The site on this DapH/DapD/GlmU-related protein from Pseudomonadota poses a mixed chemical problem. Aromatic and aliphatic side chains, which favor burial, lie among arginines and lysines, which need water or polar partners. A binder must cover the first kind without stranding the second. Ours is a nanobody (VHH) of 121 residues, and both chains are numbered sequentially as shown.

Target: MLRRFGARVGAEAHVHPSVRIAIPWKLTLGAQCAVGDRAVLYALGPITVGTRATVSQGAHLCAGTHDLALQHRPLVKAPISIGADAWIAADAFIGPGVTVGTGAVVGARAVVTKDVAERWIVAGNPARPIRKMEK

Starting binder: QVQLQESGGGVVGPGGSLRLACAFSGRIPGRISDAWFRQTPGEERDFVAAIDLSGGDTSYGDFVEGRFTITRDNAKNTVNLQMNFLKPEDTADYYCAAIRELGDANFDIYWGQGTQVTVSS

This is the structural model for those sequences.
């Protein structure tokens, strides 16, 4: 279904049927990634979800917003990249232009408006670094 | 009140070219992208090409392989699909679409009536 609308979907990717996807032809889902119940993939800018990454239930990947500083409030779009093995926890928000690094963890309900470094855990609103995971 | 009308379909031999046009009557507030889809009998619609209104970025389905070009003529309020090197497997009904953003991650799609392209071997 998604591939017929132009999305790039890797082998064994799992997308829950309740996921809302805008503009599927700008979406790339890596192999073995998972996108959970009620997540939103708002692909005004391109969204890439890396191999084995998890986008948990209710998470929002918002690659677009309205510029409130302008009278018309035009759409502002910028890409989102979720690195391989990254985990976006329940109800987290990822804003336009954000890169979440390989193996990073975004805590539940976190609001991320800036890049997240590889293997770091971030949490809160606005999200802040908590600690780097050891591998 | 808003109407999308495709034109330019027809019958062509393999390797031939056709140019589809989609004319818009009326305004679509919140329109963000225009697109072409195609449908073969007994199958669901397939994405062919899209062009963003902001910035003019284009996207193409993998099967296009560089053979089709989507463009937008703002003066005529049309979106066009130039199709070159047509193959029998390109035979389908071609639909234009306009995508309207409603806010809060909600979208509407306005569909045209379709125009038939037949590539006879």
């Amino acid at each position: 279904m998604l591939r017929r609308f132009g999305a790039r979907v890797g082998a064994e990717a799992h997308v829950h049927p309740s996921v809302r996807i805008a503009i599927p032809w700008k979406l790339t889902l890596g192999a073995q990634c998972a996108v959970g119940d009620r997540a939103v993939l708002y692909a005004l800018g391109p969204i890439t979800v890396g191999t084995r990454a998890t986008v948990s239930q209710g998470a929002h990947l918002c690659a677009g917003t309205h510029d409130l500083a302008l009278q018309h409030r035009p759409l502002v779009k910028a890409p989102i990249s979720i690195g391989a093995d990254a985990w976006i926890a329940a109800d987290a928000f990822i804003g336009p232009g954000v890169t979440v690094g390989t193996g990073a963890v975004v805590g539940a309900r976190a609001v991320v408006t800036k890049d997240v470094a590889e293997r770091w855990i971030v949490a809160g609103n606005p999200a802040r670094p908590i600690r780097k995971m050891e591998k | 009140q808003v109407q999308l009308q495709e034109s330019g379909g027809g019958v062509v031999g393999p390797g031939g070219s056709l140019r589809l046009a989609c004319a818009f009557s009326g305004r679509i507030p919140g329109r963000i992208s225009d697109a072409w889809f195609r449908q073969t009998p007994g199958e669901e619609r397939d994405f062919v090409a899209a062009i963003d209104l902001s910035g003019g970025d284009t996207s193409y389905g993998d099967f296009v392989e560089g053979r089709f070009t989507i463009t937008r003529d703002n003066a005529k309020n049309t979106v066009n699909l130039q199709m070159n090197f047509l193959k029998p497997e390109d035979t389908a009904d071609y639909y234009c679409a306009a995508i309207r953003e409603l806010g809060d991650a909600n979208f509407d799609i306005y569909w045209g009536q379709g125009t038939q392209v037949t590539v006879s071997s």

All structures and binding effects here are a model's predictions, presumably reasonable but never measured. Each mutant is made from the baseline, the best design so far, and compared with it.

## Mutant 1: N106D

Problem: Should we worry that N106D might spoil predicted binding?

Solution: No, the prediction is about the same, and the baseline stays. The binder's Asn106, in CDR3, hydrogen-bonds to the target's Arg20, and aspartate makes this a salt bridge. The charge attraction may be offset by the cost of taking water away from the carboxylate.

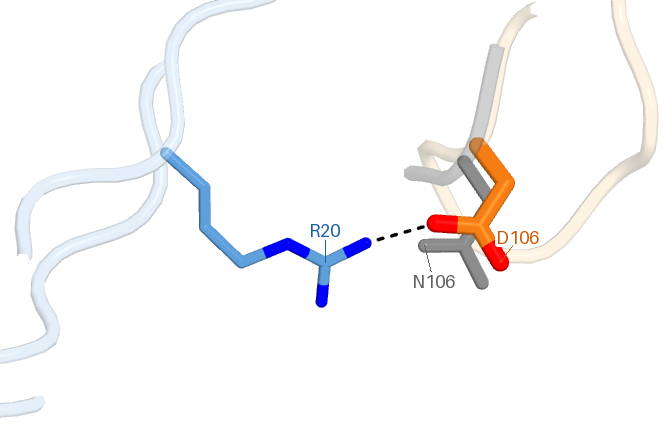
N106D near the target's Arg20, with the old side chain gray, the new one orange and target residues blue. In every panel, a dashed line is a polar contact in that particular model; the text follows the consensus of the predictions, so the two can differ.

## Mutant 2: D52N and D104R

Problem: Are D52N and D104R together predicted to make a weaker binder?

Solution: Yes, a weaker one is predicted, and both are dropped. The binder's Asp52, in CDR2, forms salt bridges with the target's Lys26 and Lys77, while Asp104, in CDR3, only grazes the target's Arg20. The mutant cannot be placed reliably on the target. Removing two acids and adding a base plausibly suits this positive surface poorly, but neither substitution can be blamed alone.

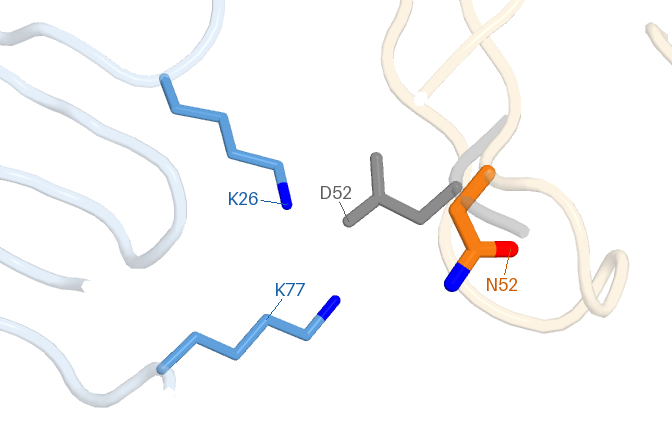
D52N beside the target's Lys26 and Lys77.

## Mutant 3: N106Q

Problem: What would you expect N106Q to do to binding strength, if anything?

Solution: Probably nothing, by the prediction, so the baseline stands. Glutamine keeps the amide of the binder's Asn106 on a longer chain, but loses the hydrogen bond to the target's Arg20 and finds no lasting partner. That bond seems to contribute little.

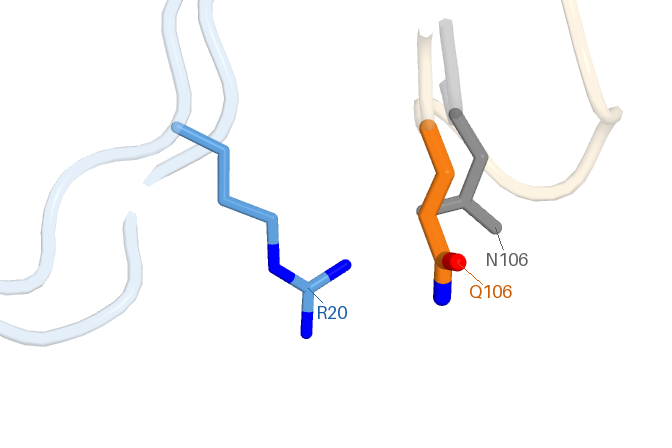
N106Q near the target's Arg20.

## Mutant 4: D104Y

Problem: After D104Y, is the binder predicted to attach better than before?

Solution: Yes, it is expected to attach better, and this mutant becomes the baseline. Where the binder's Asp104 only brushes the target's Arg20, tyrosine lies against the target's Val40, Tyr42 and His60 and hydrogen-bonds to His60. A ring with a polar tip probably suits this strand surface because it can both cover nonpolar atoms and pair with histidine.

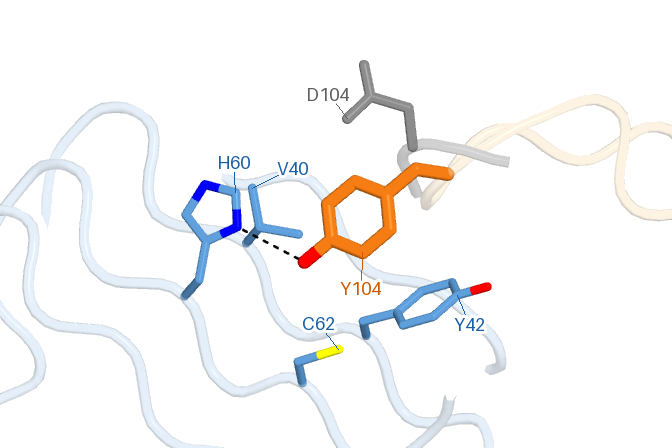
D104Y among the target's Val40, Tyr42, His60 and Cys62.

## Mutant 5: E101N

Problem: If the binder carries E101N, does its predicted binding get stronger?

Solution: No, it is predicted to weaken, so Glu101 stays. This CDR3 residue of the binder hydrogen-bonds to the target's Tyr42 and His66 and also rests against Tyr42. Asparagine keeps only the bond to Tyr42, perhaps because it is too short to span both partners.

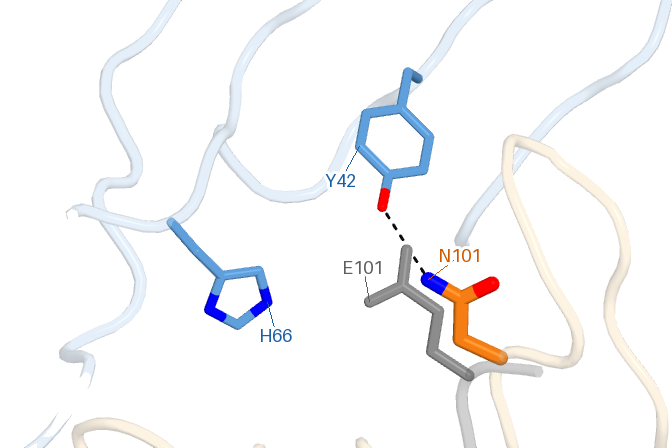
E101N with the target's Tyr42 and His66.

## Mutant 6: L102R and F107Y

Problem: Is the pair L102R and F107Y predicted to be affinity-enhancing, affinity-reducing or affinity-neutral?

Solution: It is predicted to be affinity-neutral and is not kept. Both positions are in the binder's CDR3, where neither leucine nor arginine at 102 holds a contact with the target. Phe107 lies against the target's Ala22 and Tyr42, whereas tyrosine keeps only Ala22. The binder's Tyr104 gains contact with the target's Cys62, which may balance that loss.

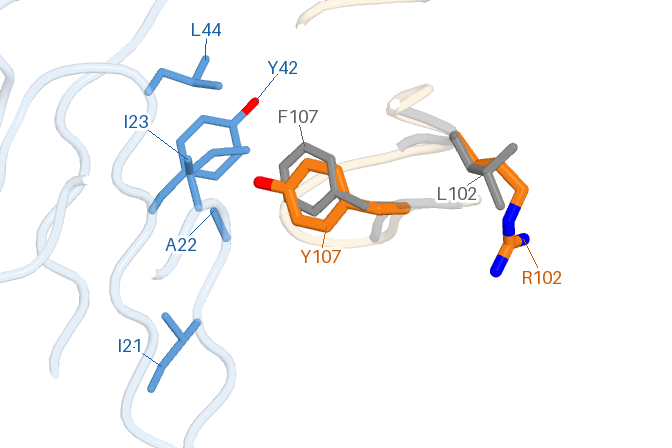
F107Y and L102R, with the target's Ile21, Ala22, Ile23, Tyr42 and Leu44.

## Mutant 7: S59T

Problem: Is there reason to fear that S59T might damage predicted binding?

Solution: No, it seems to leave modelled binding alone, and the baseline is unchanged. The binder's Ser59, in CDR2, sits against the target's Trp25, as does threonine. In the binder's framework, Phe37 gains contact with Trp25 and Asp46 with the target's Arg4. The extra methyl group apparently fits but brings no net benefit.

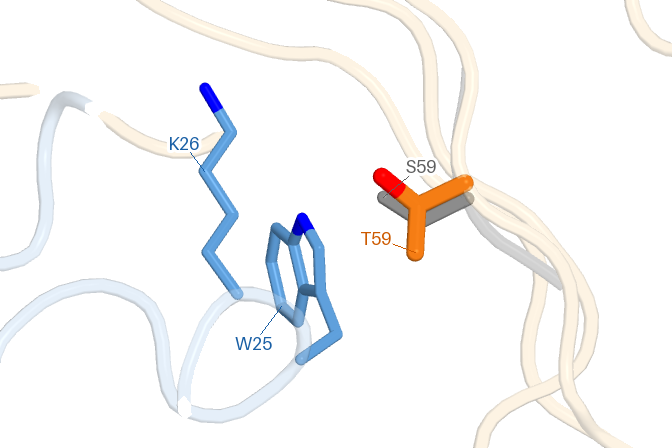
S59T beside the target's Trp25 and Lys26.

## Mutant 8: A50I

Problem: Does A50I make this a weaker binder in the prediction?

Solution: Yes, a far weaker one is predicted, so Ala50 stays. This CDR2 residue of the binder touches the target's Trp25, and with isoleucine no reliable bound arrangement emerges. The likely reason is crowding: alanine leaves room for the tryptophan ring, and a branched side chain would occupy that room.

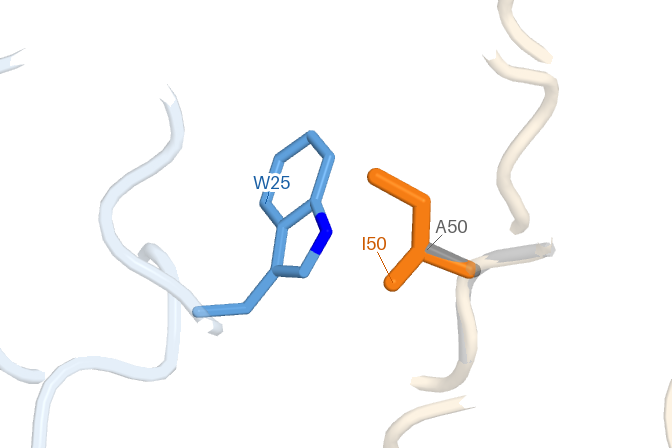
A50I laid onto the baseline's pose, beside the target's Trp25.

## Mutant 9: F107V

Problem: What effect on binding strength should we expect from F107V?

Solution: It is predicted to strengthen binding and joins D104Y in the baseline. The binder's Phe107 contacts the target's Ala22 and Tyr42, while valine keeps only Ala22. The binder's Asn106 regains its hydrogen bond to the target's Arg20. However, the binder's Ile32 leaves the target's Ile23, Glu101 stops resting on Tyr42, and Ala105 loses a backbone hydrogen bond to Arg20. These contacts do not explain the gain, though a smaller side chain may let CDR3 settle more comfortably.

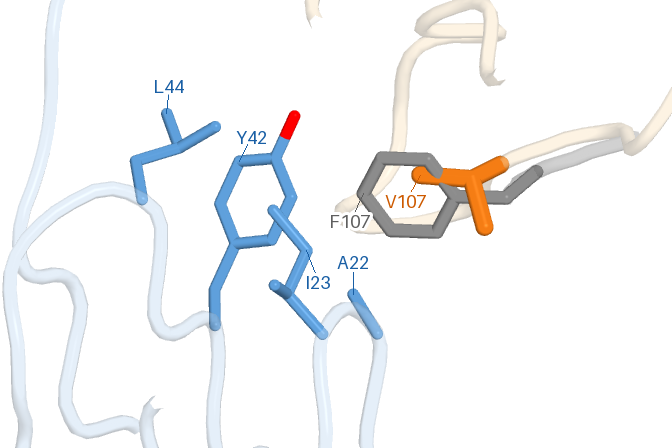
F107V among the target's Ala22, Ile23, Tyr42 and Leu44.

## Mutant 10: N106D

Problem: With N106D on this baseline, is the binder expected to attach better?

Solution: No, it is predicted to attach about as before, and Asn106 stays. Aspartate gives up the hydrogen bond to the target's Arg20 and only skims the target's Tyr42, while the binder's Glu101 settles back against that ring. The salt bridge of mutant 1 does not appear, so this contact seems to depend on the surrounding loop.

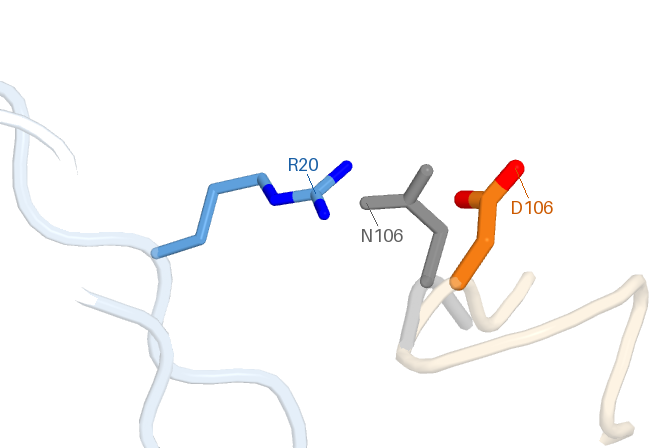
N106D near the target's Arg20.

## Mutant 11: P29R

Problem: Would predicted binding get stronger if the binder carried P29R?

Solution: No, it is predicted to stay about the same, and the substitution is left out. Neither proline nor arginine at this CDR1 position keeps in touch with the target, which probably explains the indifference. Elsewhere, the binder's Glu101 comes to rest against the target's His66.

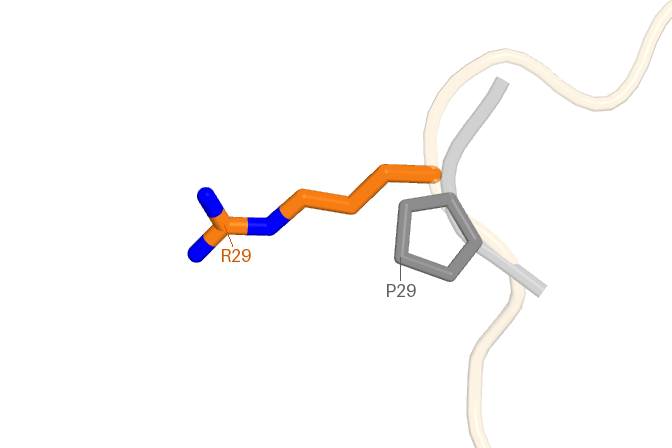
P29R, with no target residue close enough to be drawn.

## Mutant 12: D52Y and S59G

Problem: Does the prediction class D52Y with S59G as enhancing, reducing or neutral for affinity?

Solution: The pair is predicted to reduce affinity greatly and is discarded. The binder loses the carboxylate of Asp52, which pairs with the target's Lys26 and Lys77, and the side chain of Ser59, which touches the target's Trp25. No dependable pose results. Glycine may also loosen CDR2, but this mutant cannot separate the two substitutions.

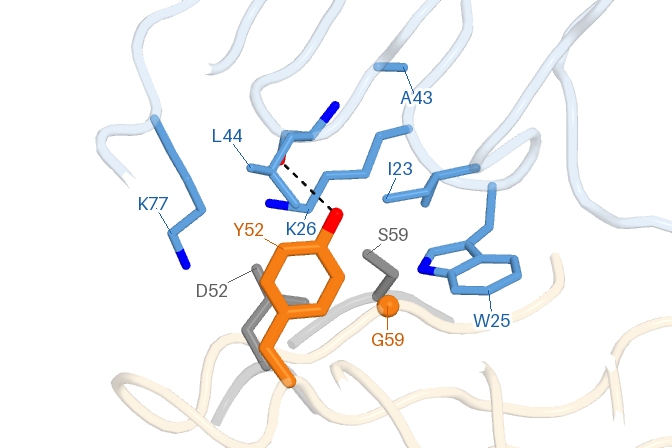
D52Y and S59G, with the target's Ile23, Trp25, Lys26, Ala43, Leu44 and Lys77.

## Mutant 13: V107Y

Problem: Should we be concerned that V107Y might harm predicted binding?

Solution: Yes, binding is predicted to worsen sharply, so Val107 stays. Tyrosine adds contact with the target's Tyr42 to valine's contact with Ala22. The binder's Ile32 returns to the target's Ile23, while its Ala105 leaves Tyr42. The contacts hardly explain so large a drop. Together with mutants 6 and 9, the result suggests that an aromatic ring fits this position less well than valine.

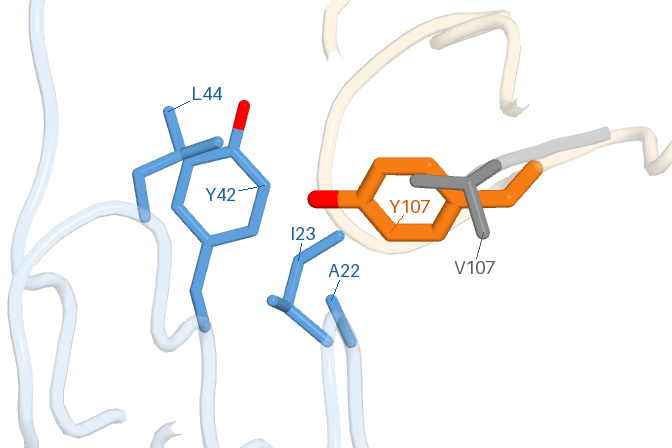
V107Y among the target's Ala22, Ile23, Tyr42 and Leu44.

## Mutant 14: S33Q and A105P

Problem: Do S33Q and A105P together give a weaker predicted binder?

Solution: No, a stronger one is predicted, and both enter the baseline. In the binder's CDR1, Ser33 has no lasting contact, but the longer glutamine hydrogen-bonds to the target's Trp25. In CDR3, Ala105 rests on the target's Tyr42, whereas proline lightly touches Arg20, Val40 and Tyr42.

Elsewhere, the binder's Ile32 meets the target's Leu44, and its Glu44 hydrogen-bonds to the backbone of the target's Met1. The target's Lys26 changes partner from the binder's Asp52 to Asp57, and the binder's Ser54 loses a backbone hydrogen bond to the target's Lys77. The gain could come from the bond to Trp25, a loop stiffened by proline, or both.

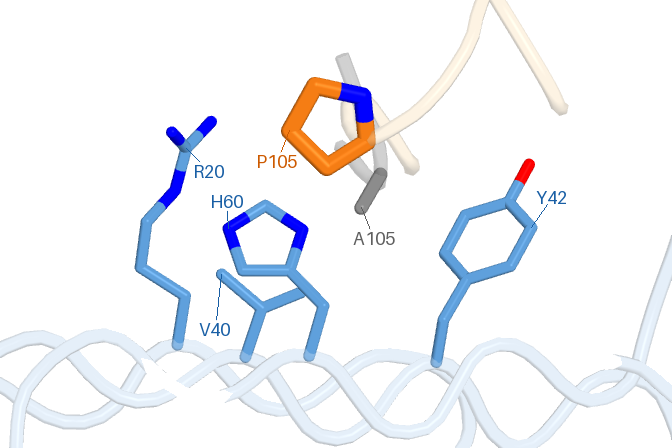
A105P near the target's Arg20, Val40, Tyr42 and His60.

## Mutant 15: Q33L and I99T

Problem: What would you expect Q33L and I99T to do to binding strength?

Solution: They are predicted to weaken it greatly, and neither is kept. At binder position 33, leucine replaces the hydrogen bond to the target's Trp25 with nonpolar contact to Ile23 and Trp25. In CDR3, Ile99 lies against Trp25, but threonine has no stable contact.

The binder's Pro105 gains packing on the target's Val40, Lys26 of the target returns from Asp57 to Asp52, and the new contacts with the target's Leu44 and Met1 disappear. Trp25 loses both a polar partner and some nonpolar cover, and either loss could matter.

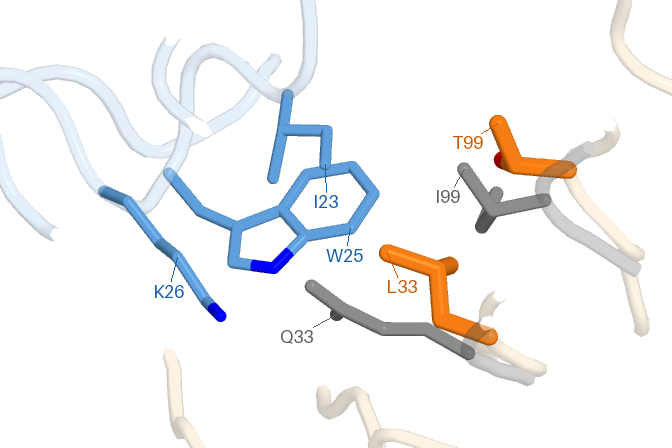
Q33L and I99T, with the target's Ile23, Trp25 and Lys26.

## Mutant 16: D52Y and E101L

Problem: After D52Y and E101L, is the binder predicted to attach better?

Solution: No, the prediction is about as before, and the baseline stands. The binder's Tyr52 trades the salt bridge with the target's Lys77 for packing against Leu75 and Lys77 and a hydrogen bond to the backbone of Leu44. The binder's Leu101 loses glutamate's hydrogen bonds and only grazes the target's Tyr42, Leu44, His66 and Leu75. The binder's Ile32, Glu44 and Ser59 lose contact with the target's Leu44, Met1 and Trp25, respectively.

Gains and losses may cancel. Tyr52 is tolerated here, which hints that S59G contributes to the drop in mutant 12, although the baselines and accompanying substitutions differ.

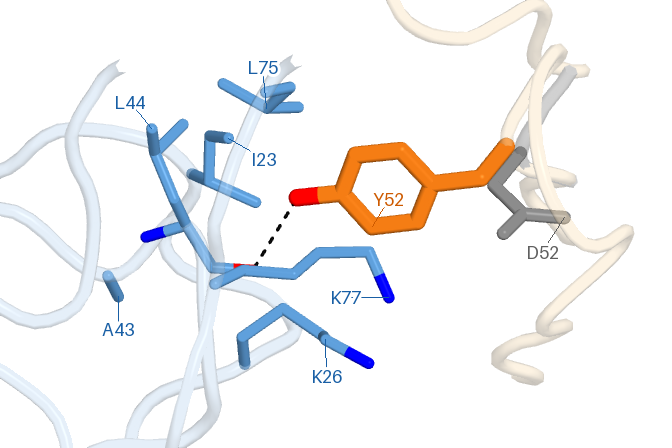
D52Y with the target's Ile23, Lys26, Ala43, Leu44, Leu75 and Lys77.

## The resulting design

The best design is mutant 14, which carries S33Q, D104Y, A105P and F107V. It is predicted to bind far better than the starting binder, with a confidently modelled interface.

Final binder: QVQLQESGGGVVGPGGSLRLACAFSGRIPGRIQDAWFRQTPGEERDFVAAIDLSGGDTSYGDFVEGRFTITRDNAKNTVNLQMNFLKPEDTADYYCAAIRELGYPNVDIYWGQGTQVTVSS

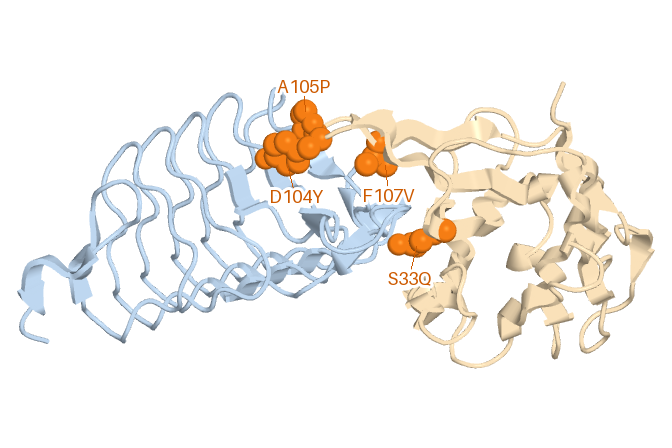
The whole final complex, with the target pale blue, the binder pale orange and side chains that differ from the start as orange spheres.

## What this target wants

The predictions favor a close-fitting cradle for the target's Trp25, built from the binder's Phe37, Phe47, Ala50, Ser59 and Ile99, with Gln33 supplying a hydrogen bond. Position 50 appears to need a small side chain, while 59 accepts serine or threonine.

On the target's strands, the predictions favor tyrosine at binder position 104, against Tyr42, His60 and Cys62, and compact valine at 107, against Ala22 and Tyr42. Glutamate at 101 reaches the target's Tyr42 and His66 and does better than asparagine. Pro105 is favored in company with Gln33, while binder positions 29 and 106 tolerate the changes tried.

Acids meet the target's basic residues in the final model. The binder's Asp52 and Asp57 pair with Lys77, Asp57 also with Lys26, Glu43 and Asp46 with Arg4, and Asp62 with Arg8. Of these only Asp52 is varied, and tyrosine can replace it alongside E101L.

The predictions argue against bulk at binder position 50, an aromatic ring at 107 and asparagine at 101. They also disfavor the pairs D52N with D104R, D52Y with S59G, and Q33L with I99T, each of which removes partners from the target's lysines or Trp25.